# Side-chain replacements in a minibinder against SirA

The target is SirA, a sporulation inhibitor of replication protein from Bacillaceae. Its site poses a mixed chemical problem: a largely helical surface sets tyrosines and aliphatic side chains among charges of both signs. A binder has to cover the nonpolar parts while accommodating the polar groups between them.

Target sequence: MRYYELFNVTEDVASSYLGKEMKLFQLFEEREQARKHTQPIYDRQINYITTSMPEEEIKQIFLSRYKEEDANRFVAASDGNPKNQCALMLDAKKICLQAEGDLQAETDVFDLLREVNGFFFAVNVNDRRFGWLKPYEKQSVL

Starting sequence of the 94-residue binder: NDEEKREILINKFYFQFYLLTDQAKELLEDLKSGKKSPEEAKKELEKIDKKFMKVLDKFKKNFPDIDDEIIEAIIEYFDEVINKVLKALREKKN

A model of the two together, with the target as the first chain:
């Protein structure tokens, strides 16, 4: 099971951290490793560097491609193969993505989201994967 | 509204704590790599610590109703990095 969180990073931070993606990732990594009572500090730092998802635009894209199982929860199977599944949850601040099977499961979602305006940063802390959804940065980082 | 403005300002202070903590992390790497001498690193750590305490004092003044447990958590967050620098300084003195 691969788990990603996608954030819409503010333009100022995206510009300032171009080429410093590891430093940006370390904020998310440290949040996952933090003790319970210090974890909210990292959450507030992440909230400061991110802005709202364009929820309505993203929801319409997901509805055109995926089955909505509950409010803002979506399920997709790559090519209809149940072993290549992606579960999505959309909220105001992030997209949570759980993927099984080959990498095409999440890559299809990333391809769709590249058409949306924003500075989307994807993190998978457990596998230490991260990068911008832009095709050029995704190739150079992931 | 006033509640939204309060949350934005709180988050802004939390990012200032991040920036100072990140400066201490960079100092630790510079000390370990030899880019900075122990004397330079000690002097810079003292500057970072003073700046952190000033920002924390401003935070307390802006939010006098903040729970003491939150203030203690912020100090602990910063001290985790400071203690790593202090440990590295002791190791360079041996």
């Amino acid at each position: 099971m691969r788990y990603y969180e996608l954030f819409n990073v503010t333009e100022d931070v995206a510009s300032s951290y171009l080429g410093k993606e590891m430093k940006l990732f370390q904020l998310f990594e440290e949040r996952e490793q933090a003790r319970k009572h210090t974890q909210p500090i990292y959450d507030r730092q992440i909230n400061y560097i991110t802005t709202s998802m364009p929820e309505e635009e993203i929801k319409q894209i997901f509805l055109s491609r995926y089955k909505e199982e509950d409010a803002n929860r979506f399920v997709a199977a790559s090519d209809g193969n149940p072993k290549n599944q992606c579960a999505l949850m959309l909220d105001a601040k992030k997209i949570c993505l759980q993927a099984e099977g080959d990498l095409q499961a999440e890559t299809d979602v990333f391809d769709l989201l590249r058409e949306v305006n924003g500075f989307f940063f994807a993190v998978n802390v457990n596998d230490r994967r991260f990068g911008w959804l832009k095709p050029y940065e995704k190739q150079s980082v992931l | 509204n006033d509640e939204e403005k309060r949350e934005i300002l709180i988050n802004k202070f939390y990012f200032q704590f991040y920036l100072l903590t990140d400066q201490a992390k960079e100092l630790l790497e510079d000390l370990k790599s030899g880019k900075k001498s122990p004397e330079e690193a000690k002097k810079e750590l003292e500057k970072i610590d003073k700046k952190f305490m000033k920002v924390l004092d401003k935070f307390k003044k802006n939010f006098p109703d903040i729970d003491d447990e939150i203030i203690e958590a912020i100090i602990e967050y910063f001290d985790e990095v400071i203690n790593k620098v202090l440990k590295a300084l002791r190791e360079k003195k041996n």

The binder meets this surface with its first and third helices. Each trial makes one replacement in the working design, meaning the best design up to that point. All structures and changes in binding described here come from computation, and none has been observed experimentally.

## 1. Isoleucine 8 to arginine

Ile8, on the binder's first helix, has no lasting contact with the target. Replacing it with arginine is expected to enhance affinity, and Arg8 enters the working design. The new side chain lies against the target's Tyr48 and hydrogen bonds to that residue's backbone. Arginine's reach and hydrogen bond donors probably let an idle position join the interface.

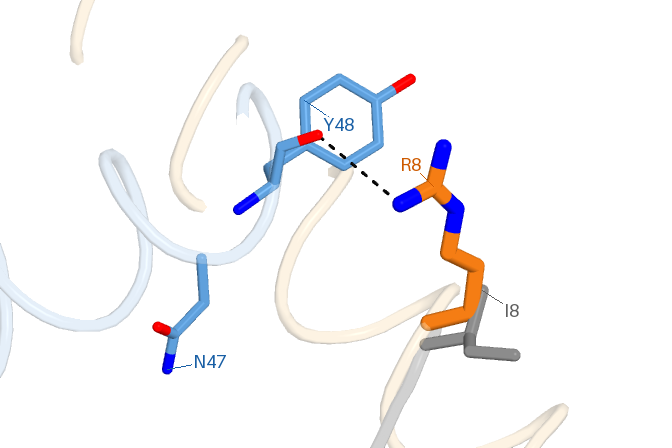
Isoleucine 8 to arginine beside the target's Asn47 and Tyr48, with the old side chain in gray, the new one in orange and target residues in blue. Each close-up shows one of several predicted models, with close polar atoms joined by dashes; only those that persist from model to model count as bonds in the text.

## 2. Alanine 73 to tyrosine

On the binder's third helix, Ala73 only grazes the target's His37, Thr38 and Ile41. The tyrosine variant is expected to be a weaker binder, so alanine stays.

Tyr73 rests against the target's Thr38, Ile41 and Tyr42, hydrogen bonding to the last, and the binder's Tyr18, Ile70 and Tyr77 also gain contacts. However, the binder's Ile74 leaves Ile41, and its Glu76 loses a salt bridge to the target's Arg35 and a hydrogen bond to His37. Fitting the ring seems to disturb more than it adds.

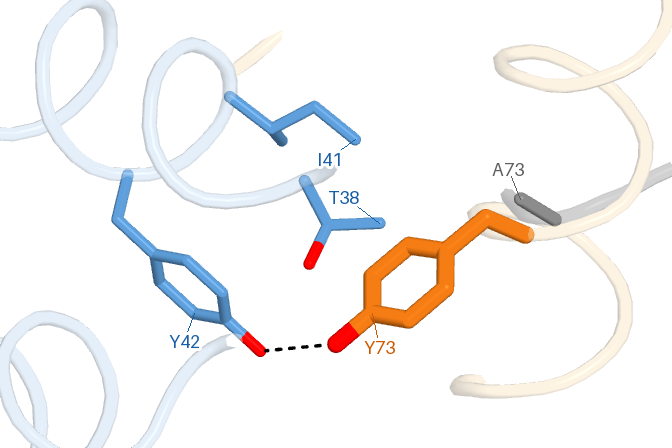
Alanine 73 to tyrosine near the target's Thr38, Ile41 and Tyr42, with the old binder laid onto the new pose.

## 3. Glutamate 7 to arginine

Glu7, early in the binder's first helix, forms a salt bridge with the target's Arg44. Arginine here is predicted to be strongly deleterious and is not kept. Arg7 finds no stable partner on the target. The reversal removes an attraction and probably adds repulsion between two positive side chains.

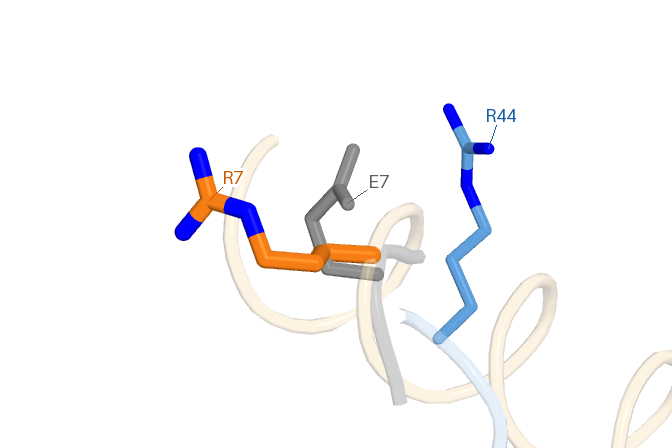
Glutamate 7 to arginine, shown with the target's Arg44.

## 4. Glutamate 7 to glutamine

The same Glu7, paired with the target's Arg44, now becomes an amide of similar size. The replacement is predicted to be roughly neutral, and the working design retains glutamate. Gln7 still hydrogen bonds to Arg44. Together with the arginine result, this suggests that a hydrogen bond acceptor is enough here, even without a full negative charge.

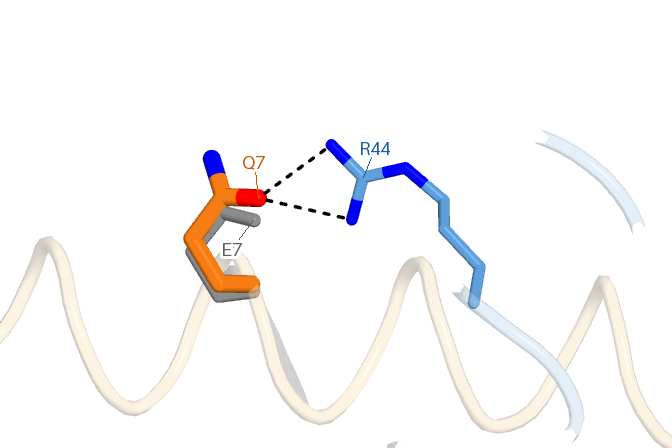
Glutamate 7 to glutamine, shown with the target's Arg44.

## 5. Phenylalanine 15 to lysine

The binder's Phe15 sits on the first helix with its ring against the target's Tyr48 and Ile49. Lysine is expected to reduce affinity sharply, so Phe15 remains.

Lys15 touches and hydrogen bonds to Tyr48 but gives up Ile49. The binder's Arg8 and Asn11 lose their packing on Tyr48, and its Ile10 comes away from the target's Arg44, while its Tyr18 and Ala73 gain contacts. A slender, charged chain is probably a poor cover for this nonpolar patch.

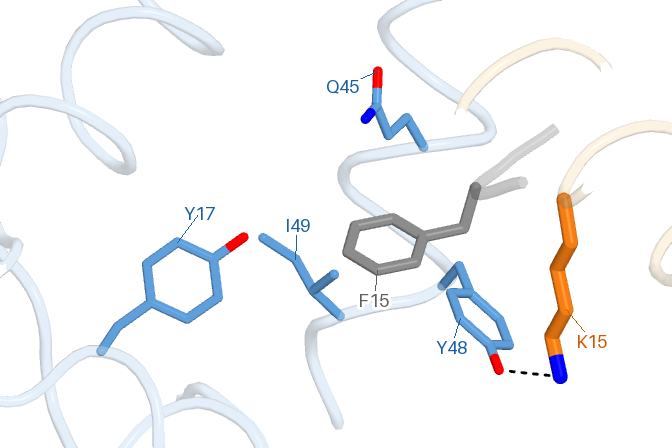
Phenylalanine 15 to lysine among the target's Tyr17, Gln45, Tyr48 and Ile49.

## 6. Asparagine 11 to aspartate

Asn11, a turn earlier on the binder's helix, hydrogen bonds to the target's Arg44 and lies against its Tyr48. With aspartate, the design is expected to be a stronger binder, and Asp11 is carried forward alongside Arg8.

Asp11 forms a salt bridge with Arg44, adds a hydrogen bond to the target's Asn47 and stays against Tyr48, although Arg8 stops packing on that ring. The likely advantage is a complementary charge delivered with almost no change in shape.

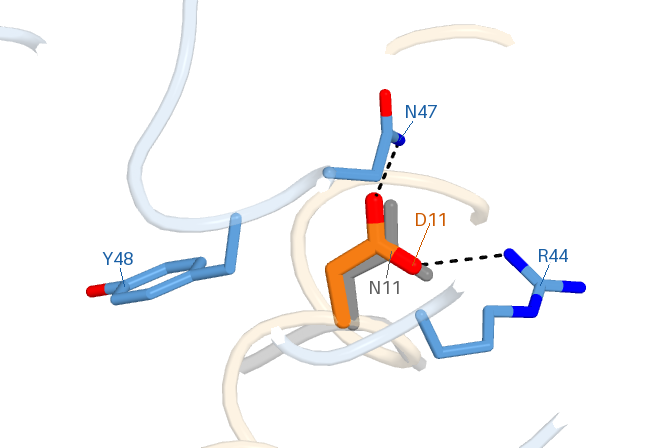
Asparagine 11 to aspartate beside the target's Arg44, Asn47 and Tyr48.

## 7. Lysine 25 to arginine

Further along the binder's first helix, Lys25 makes a salt bridge with the target's Glu30. The change to arginine is predicted to be highly deleterious, and lysine is retained. Arg25 keeps the bridge and also packs against Glu30, while the binder's Glu76 gains contact with the target's Thr38. These contacts do not explain the result.

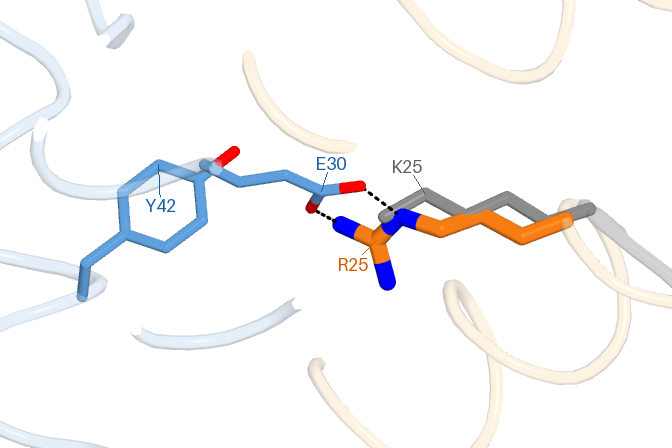
Lysine 25 to arginine near the target's Glu30 and Tyr42.

## 8. Aspartate 11 to valine

The binder's Asp11 engages the target's Arg44, Asn47 and Tyr48. Valine is expected to give a much weaker binder and is set aside. The variant cannot be placed reliably on the target, so its contacts are unknown. Valine can form neither of aspartate's polar interactions, and its branched shape is also less favorable in a helix; either could contribute.

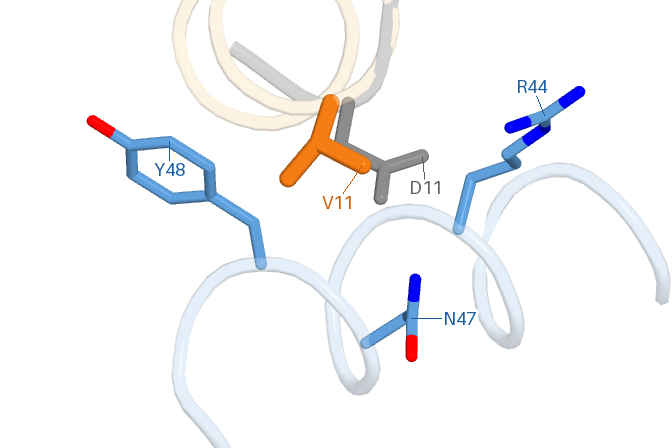
Aspartate 11 to valine beside the target's Arg44, Asn47 and Tyr48, with the variant laid onto the earlier design's pose.

## 9. Tyrosine 18 to aspartate

Tyr18, midway along the binder's first helix, rests on the target's Leu27 and Gln45. Aspartate is expected to reduce affinity greatly, and the tyrosine stays. The modelled binding arrangement is too uncertain to assign new contacts. Plausibly, removing the ring leaves a gap and puts a short, charged group near a leucine that cannot compensate for lost hydration.

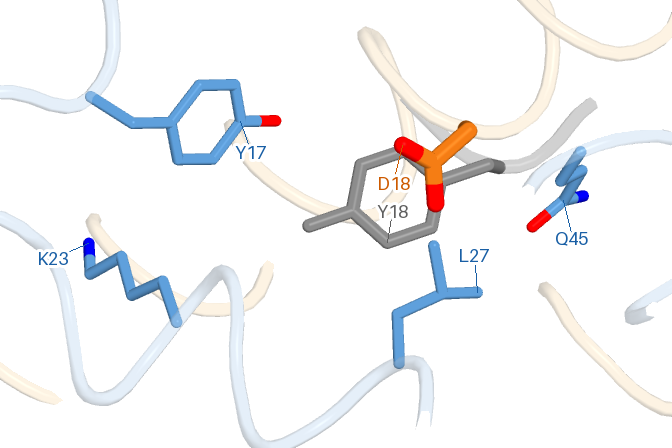
Tyrosine 18 to aspartate with the target's Tyr17, Lys23, Leu27 and Gln45.

## 10. Aspartate 11 to serine

Serine offers a small hydroxyl in place of the binder carboxylate that pairs with the target's Arg44 and Asn47, next to Tyr48. It is predicted to be strongly deleterious, leaving Asp11 in place.

Ser11 hydrogen bonds to Arg44 and touches Tyr48, but the salt bridge and the bond to Asn47 are gone. Asparagine, valine and serine all trail aspartate, which suggests that the negative charge matters more here than at position 7.

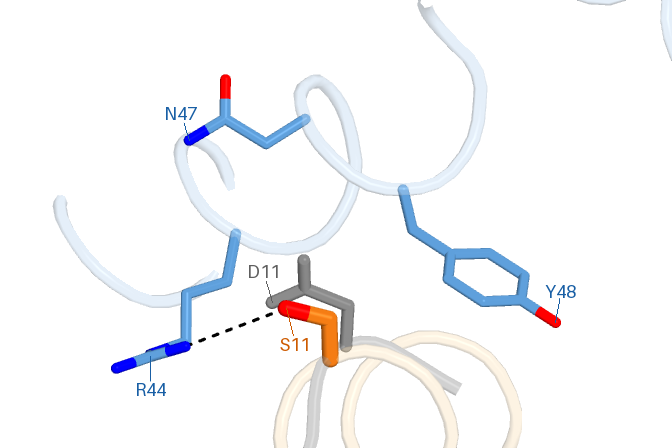
Aspartate 11 to serine beside the target's Arg44, Asn47 and Tyr48.

## 11. Lysine 12 to glutamine

The neighboring binder residue, Lys12, lies against the target's Tyr48. Glutamine is expected to reduce affinity and is not adopted. Gln12 only brushes the tyrosine. Lysine's longer hydrocarbon stretch probably covers the ring better, and its positive charge may also interact favorably with an aromatic face.

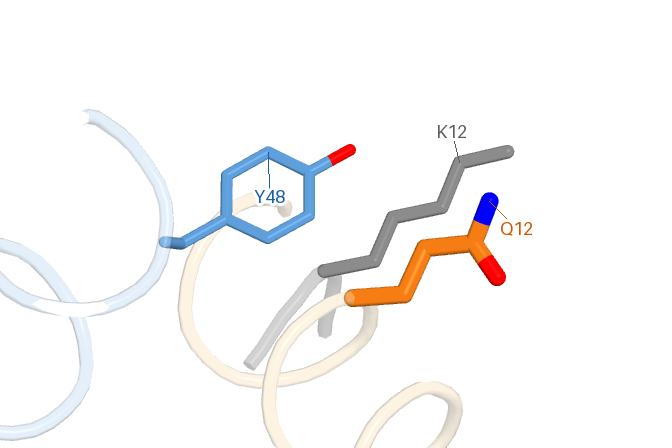
Lysine 12 to glutamine next to the target's Tyr48.

## 12. Aspartate 22 to leucine

On the binder's first helix, Asp22 forms a salt bridge with the target's Lys23. The leucine variant is expected to be a far weaker binder, so aspartate is kept. Leu22 makes only glancing contact with the target's Tyr17. It appears to surrender a charge pair without finding a nonpolar surface in exchange.

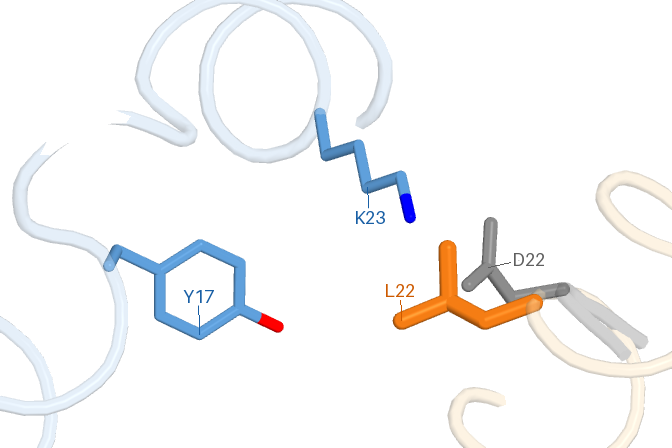
Aspartate 22 to leucine near the target's Tyr17 and Lys23.

## 13. Leucine 19 to tyrosine

Leu19, also on the binder's first helix, just reaches the target's Tyr17. Tyrosine is predicted to be markedly deleterious, and Leu19 stays. Tyr19 holds no consistent target contact, while the binder's Ala73 and Glu76 gain packing on the target's His37 and Thr38, respectively. These small differences leave the size of the predicted loss unexplained.

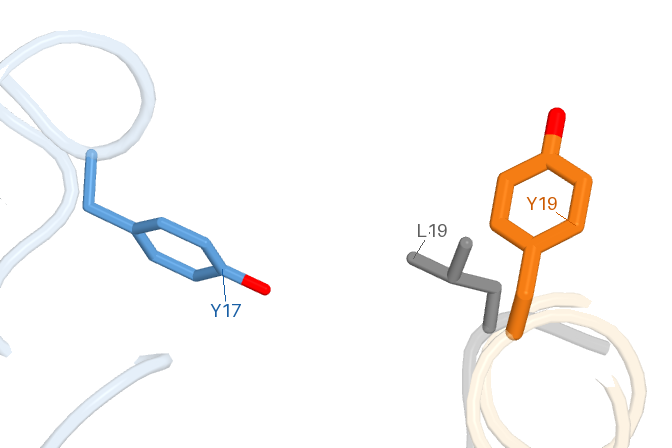
Leucine 19 to tyrosine, shown with the target's Tyr17.

## 14. Aspartate 22 to isoleucine

This trial puts isoleucine where the binder's Asp22 pairs with the target's Lys23. The replacement is expected to reduce affinity substantially and is dropped. Ile22 does pack against Lys23, and the binder's Tyr18 gains a hydrogen bond to that lysine's backbone. Neither seems to make up for the missing salt bridge.

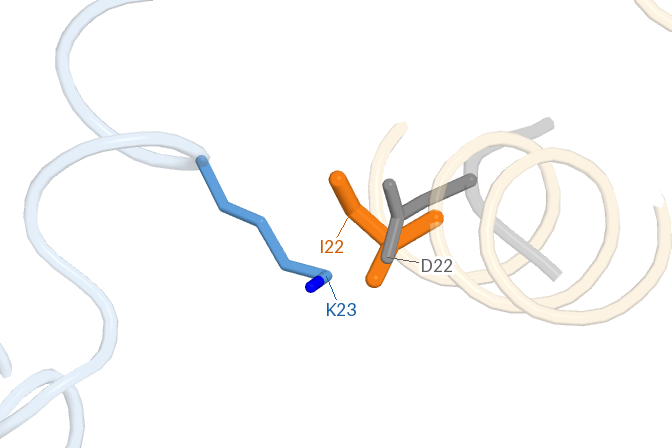
Aspartate 22 to isoleucine, shown with the target's Lys23.

## 15. Lysine 12 to aspartate

Here the binder's Lys12, which leans on the target's Tyr48, becomes short and acidic. A much weaker binder is expected, and the working design keeps lysine.

Asp12 scarcely reaches the ring, though the binder's Glu7 gains a backbone hydrogen bond with the target's Arg44 and its Ala73 meets the target's His37. Aspartate fares worse than glutamine, consistent with a preference for length, positive charge or both.

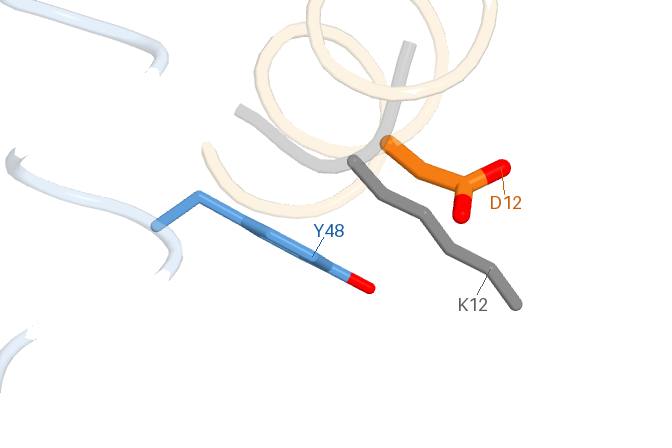
Lysine 12 to aspartate next to the target's Tyr48.

## 16. Phenylalanine 15 to tryptophan

The binder's Phe15, which covers the target's Tyr48 and Ile49, is exchanged for a larger aromatic. This is predicted to be beneficial, and Trp15 joins Arg8 and Asp11 in the working design.

Trp15 keeps both contacts and extends to the target's Tyr17 and Gln45. The patch seems to have room that phenylalanine leaves unfilled. A preference for broad aromatic coverage would also account for the lysine result.

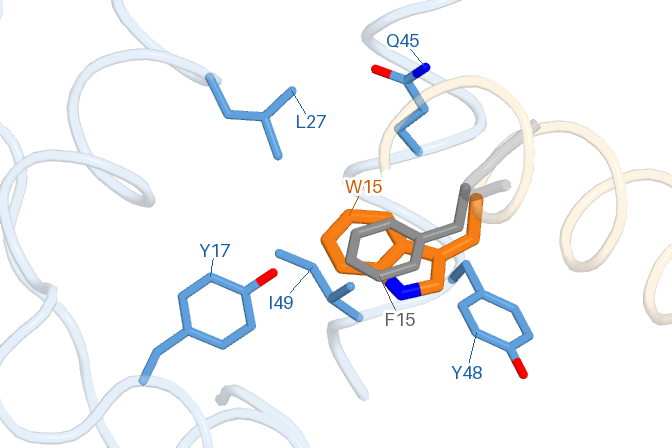
Phenylalanine 15 to tryptophan among the target's Tyr17, Leu27, Gln45, Tyr48 and Ile49.

## 17. Aspartate 22 to valine

In the working design, Asp22 now packs against the target's Lys23 as well as forming the salt bridge. Valine is expected to reduce affinity, so Asp22 remains. Val22 has no persistent target contact. The predicted loss is smaller than with leucine or isoleucine, though those were tried without Trp15. All three remove the carboxylate, the likeliest shared cause.

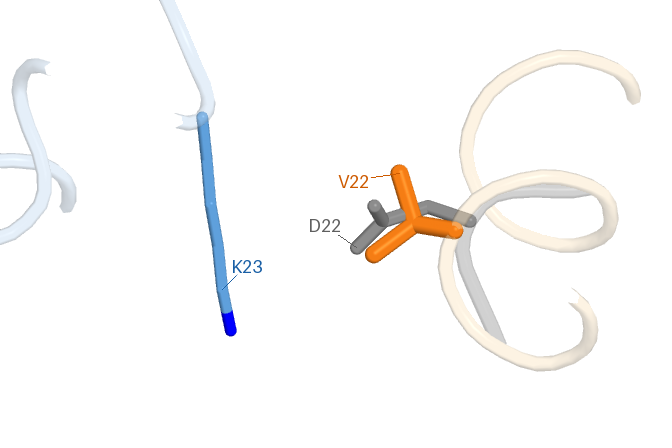
Aspartate 22 to valine, shown with the target's Lys23.

## 18. Alanine 73 to tyrosine

The binder's Ala73, still in light contact with the target's His37, Thr38 and Ile41, is replaced again, now with Asp11 and Trp15 present. Tyrosine is predicted to be deleterious here too, and alanine is retained.

Tyr73 makes the same contacts as in trial 2, and the binder's Asp11, Tyr18 and Ile70 gain others. Once more Ile74 leaves Ile41 and Glu76 loses its hydrogen bond to His37, and this time Trp15 also comes off the target's Gln45. The recurring losses suggest that the ring displaces its neighbors.

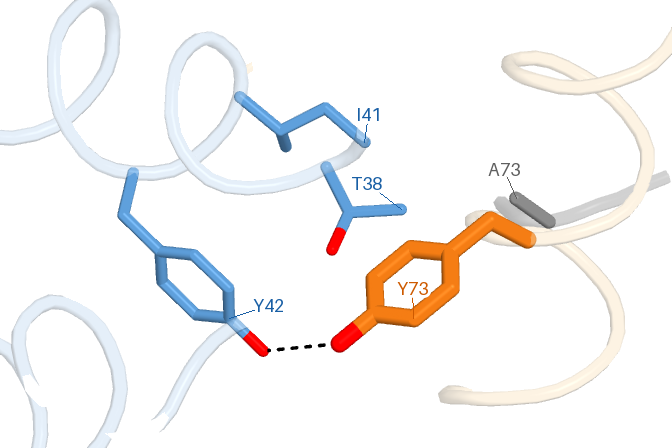
Alanine 73 to tyrosine near the target's Thr38, Ile41 and Tyr42, with the old binder laid onto the new pose.

## The resulting design

The best design overall carries three replacements: isoleucine 8 to arginine, asparagine 11 to aspartate and phenylalanine 15 to tryptophan. It is expected to be a much stronger binder than the starting design, and its interface is modelled with confidence.

Final sequence: NDEEKRERLIDKFYWQFYLLTDQAKELLEDLKSGKKSPEEAKKELEKIDKKFMKVLDKFKKNFPDIDDEIIEAIIEYFDEVINKVLKALREKKN

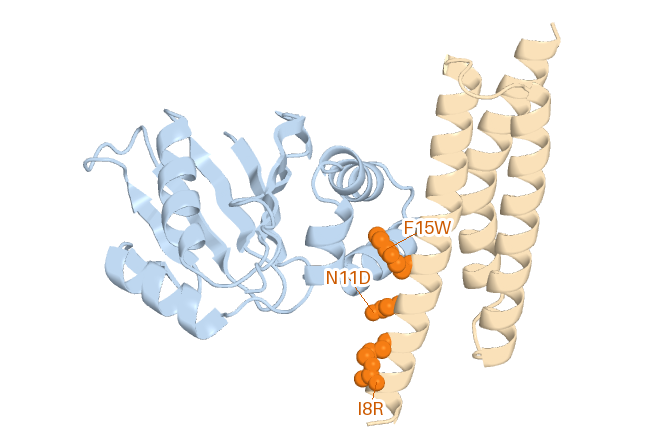
The whole final complex, with the target in pale blue, the binder in pale orange and the side chains that differ from the start as orange spheres.

## What SirA wants from a binder

The predictions favor an interface carried mainly by the binder's first helix, with aromatic rings at its center. Position 15 does best with tryptophan, spanning the target's Tyr17, Gln45, Tyr48 and Ile49, and position 18 favors keeping tyrosine against Leu27 and Gln45. The binder's Lys12 adds a long side chain over Tyr48. Arginine at position 8 is predicted to help when introduced, but its contacts are not evident in the final interface.

Matched polar groups flank this center. The target's Arg44 favors aspartate at binder position 11 and an acceptor, glutamate or glutamine, at position 7. The target's Lys23 favors aspartate at position 22, and its Glu30 is better served by lysine than arginine at position 25.

On the binder's third helix, small Ala73 appears to leave room for Ile74, Glu76 and Tyr77 to meet the target around His37, Ile41 and Tyr42. Those three binder residues, like Ile10, Tyr14 and Glu26, make contacts but are untested by replacement.

The predictions argue against a positive charge at position 7, uncharged residues at 11, aliphatic ones at 22, shorter side chains at 12, trading the rings at 15 or 18 for charges, and tyrosine at 19 or 73. Added contacts alone are a poor guide, since several replacements gain them and are still expected to reduce affinity.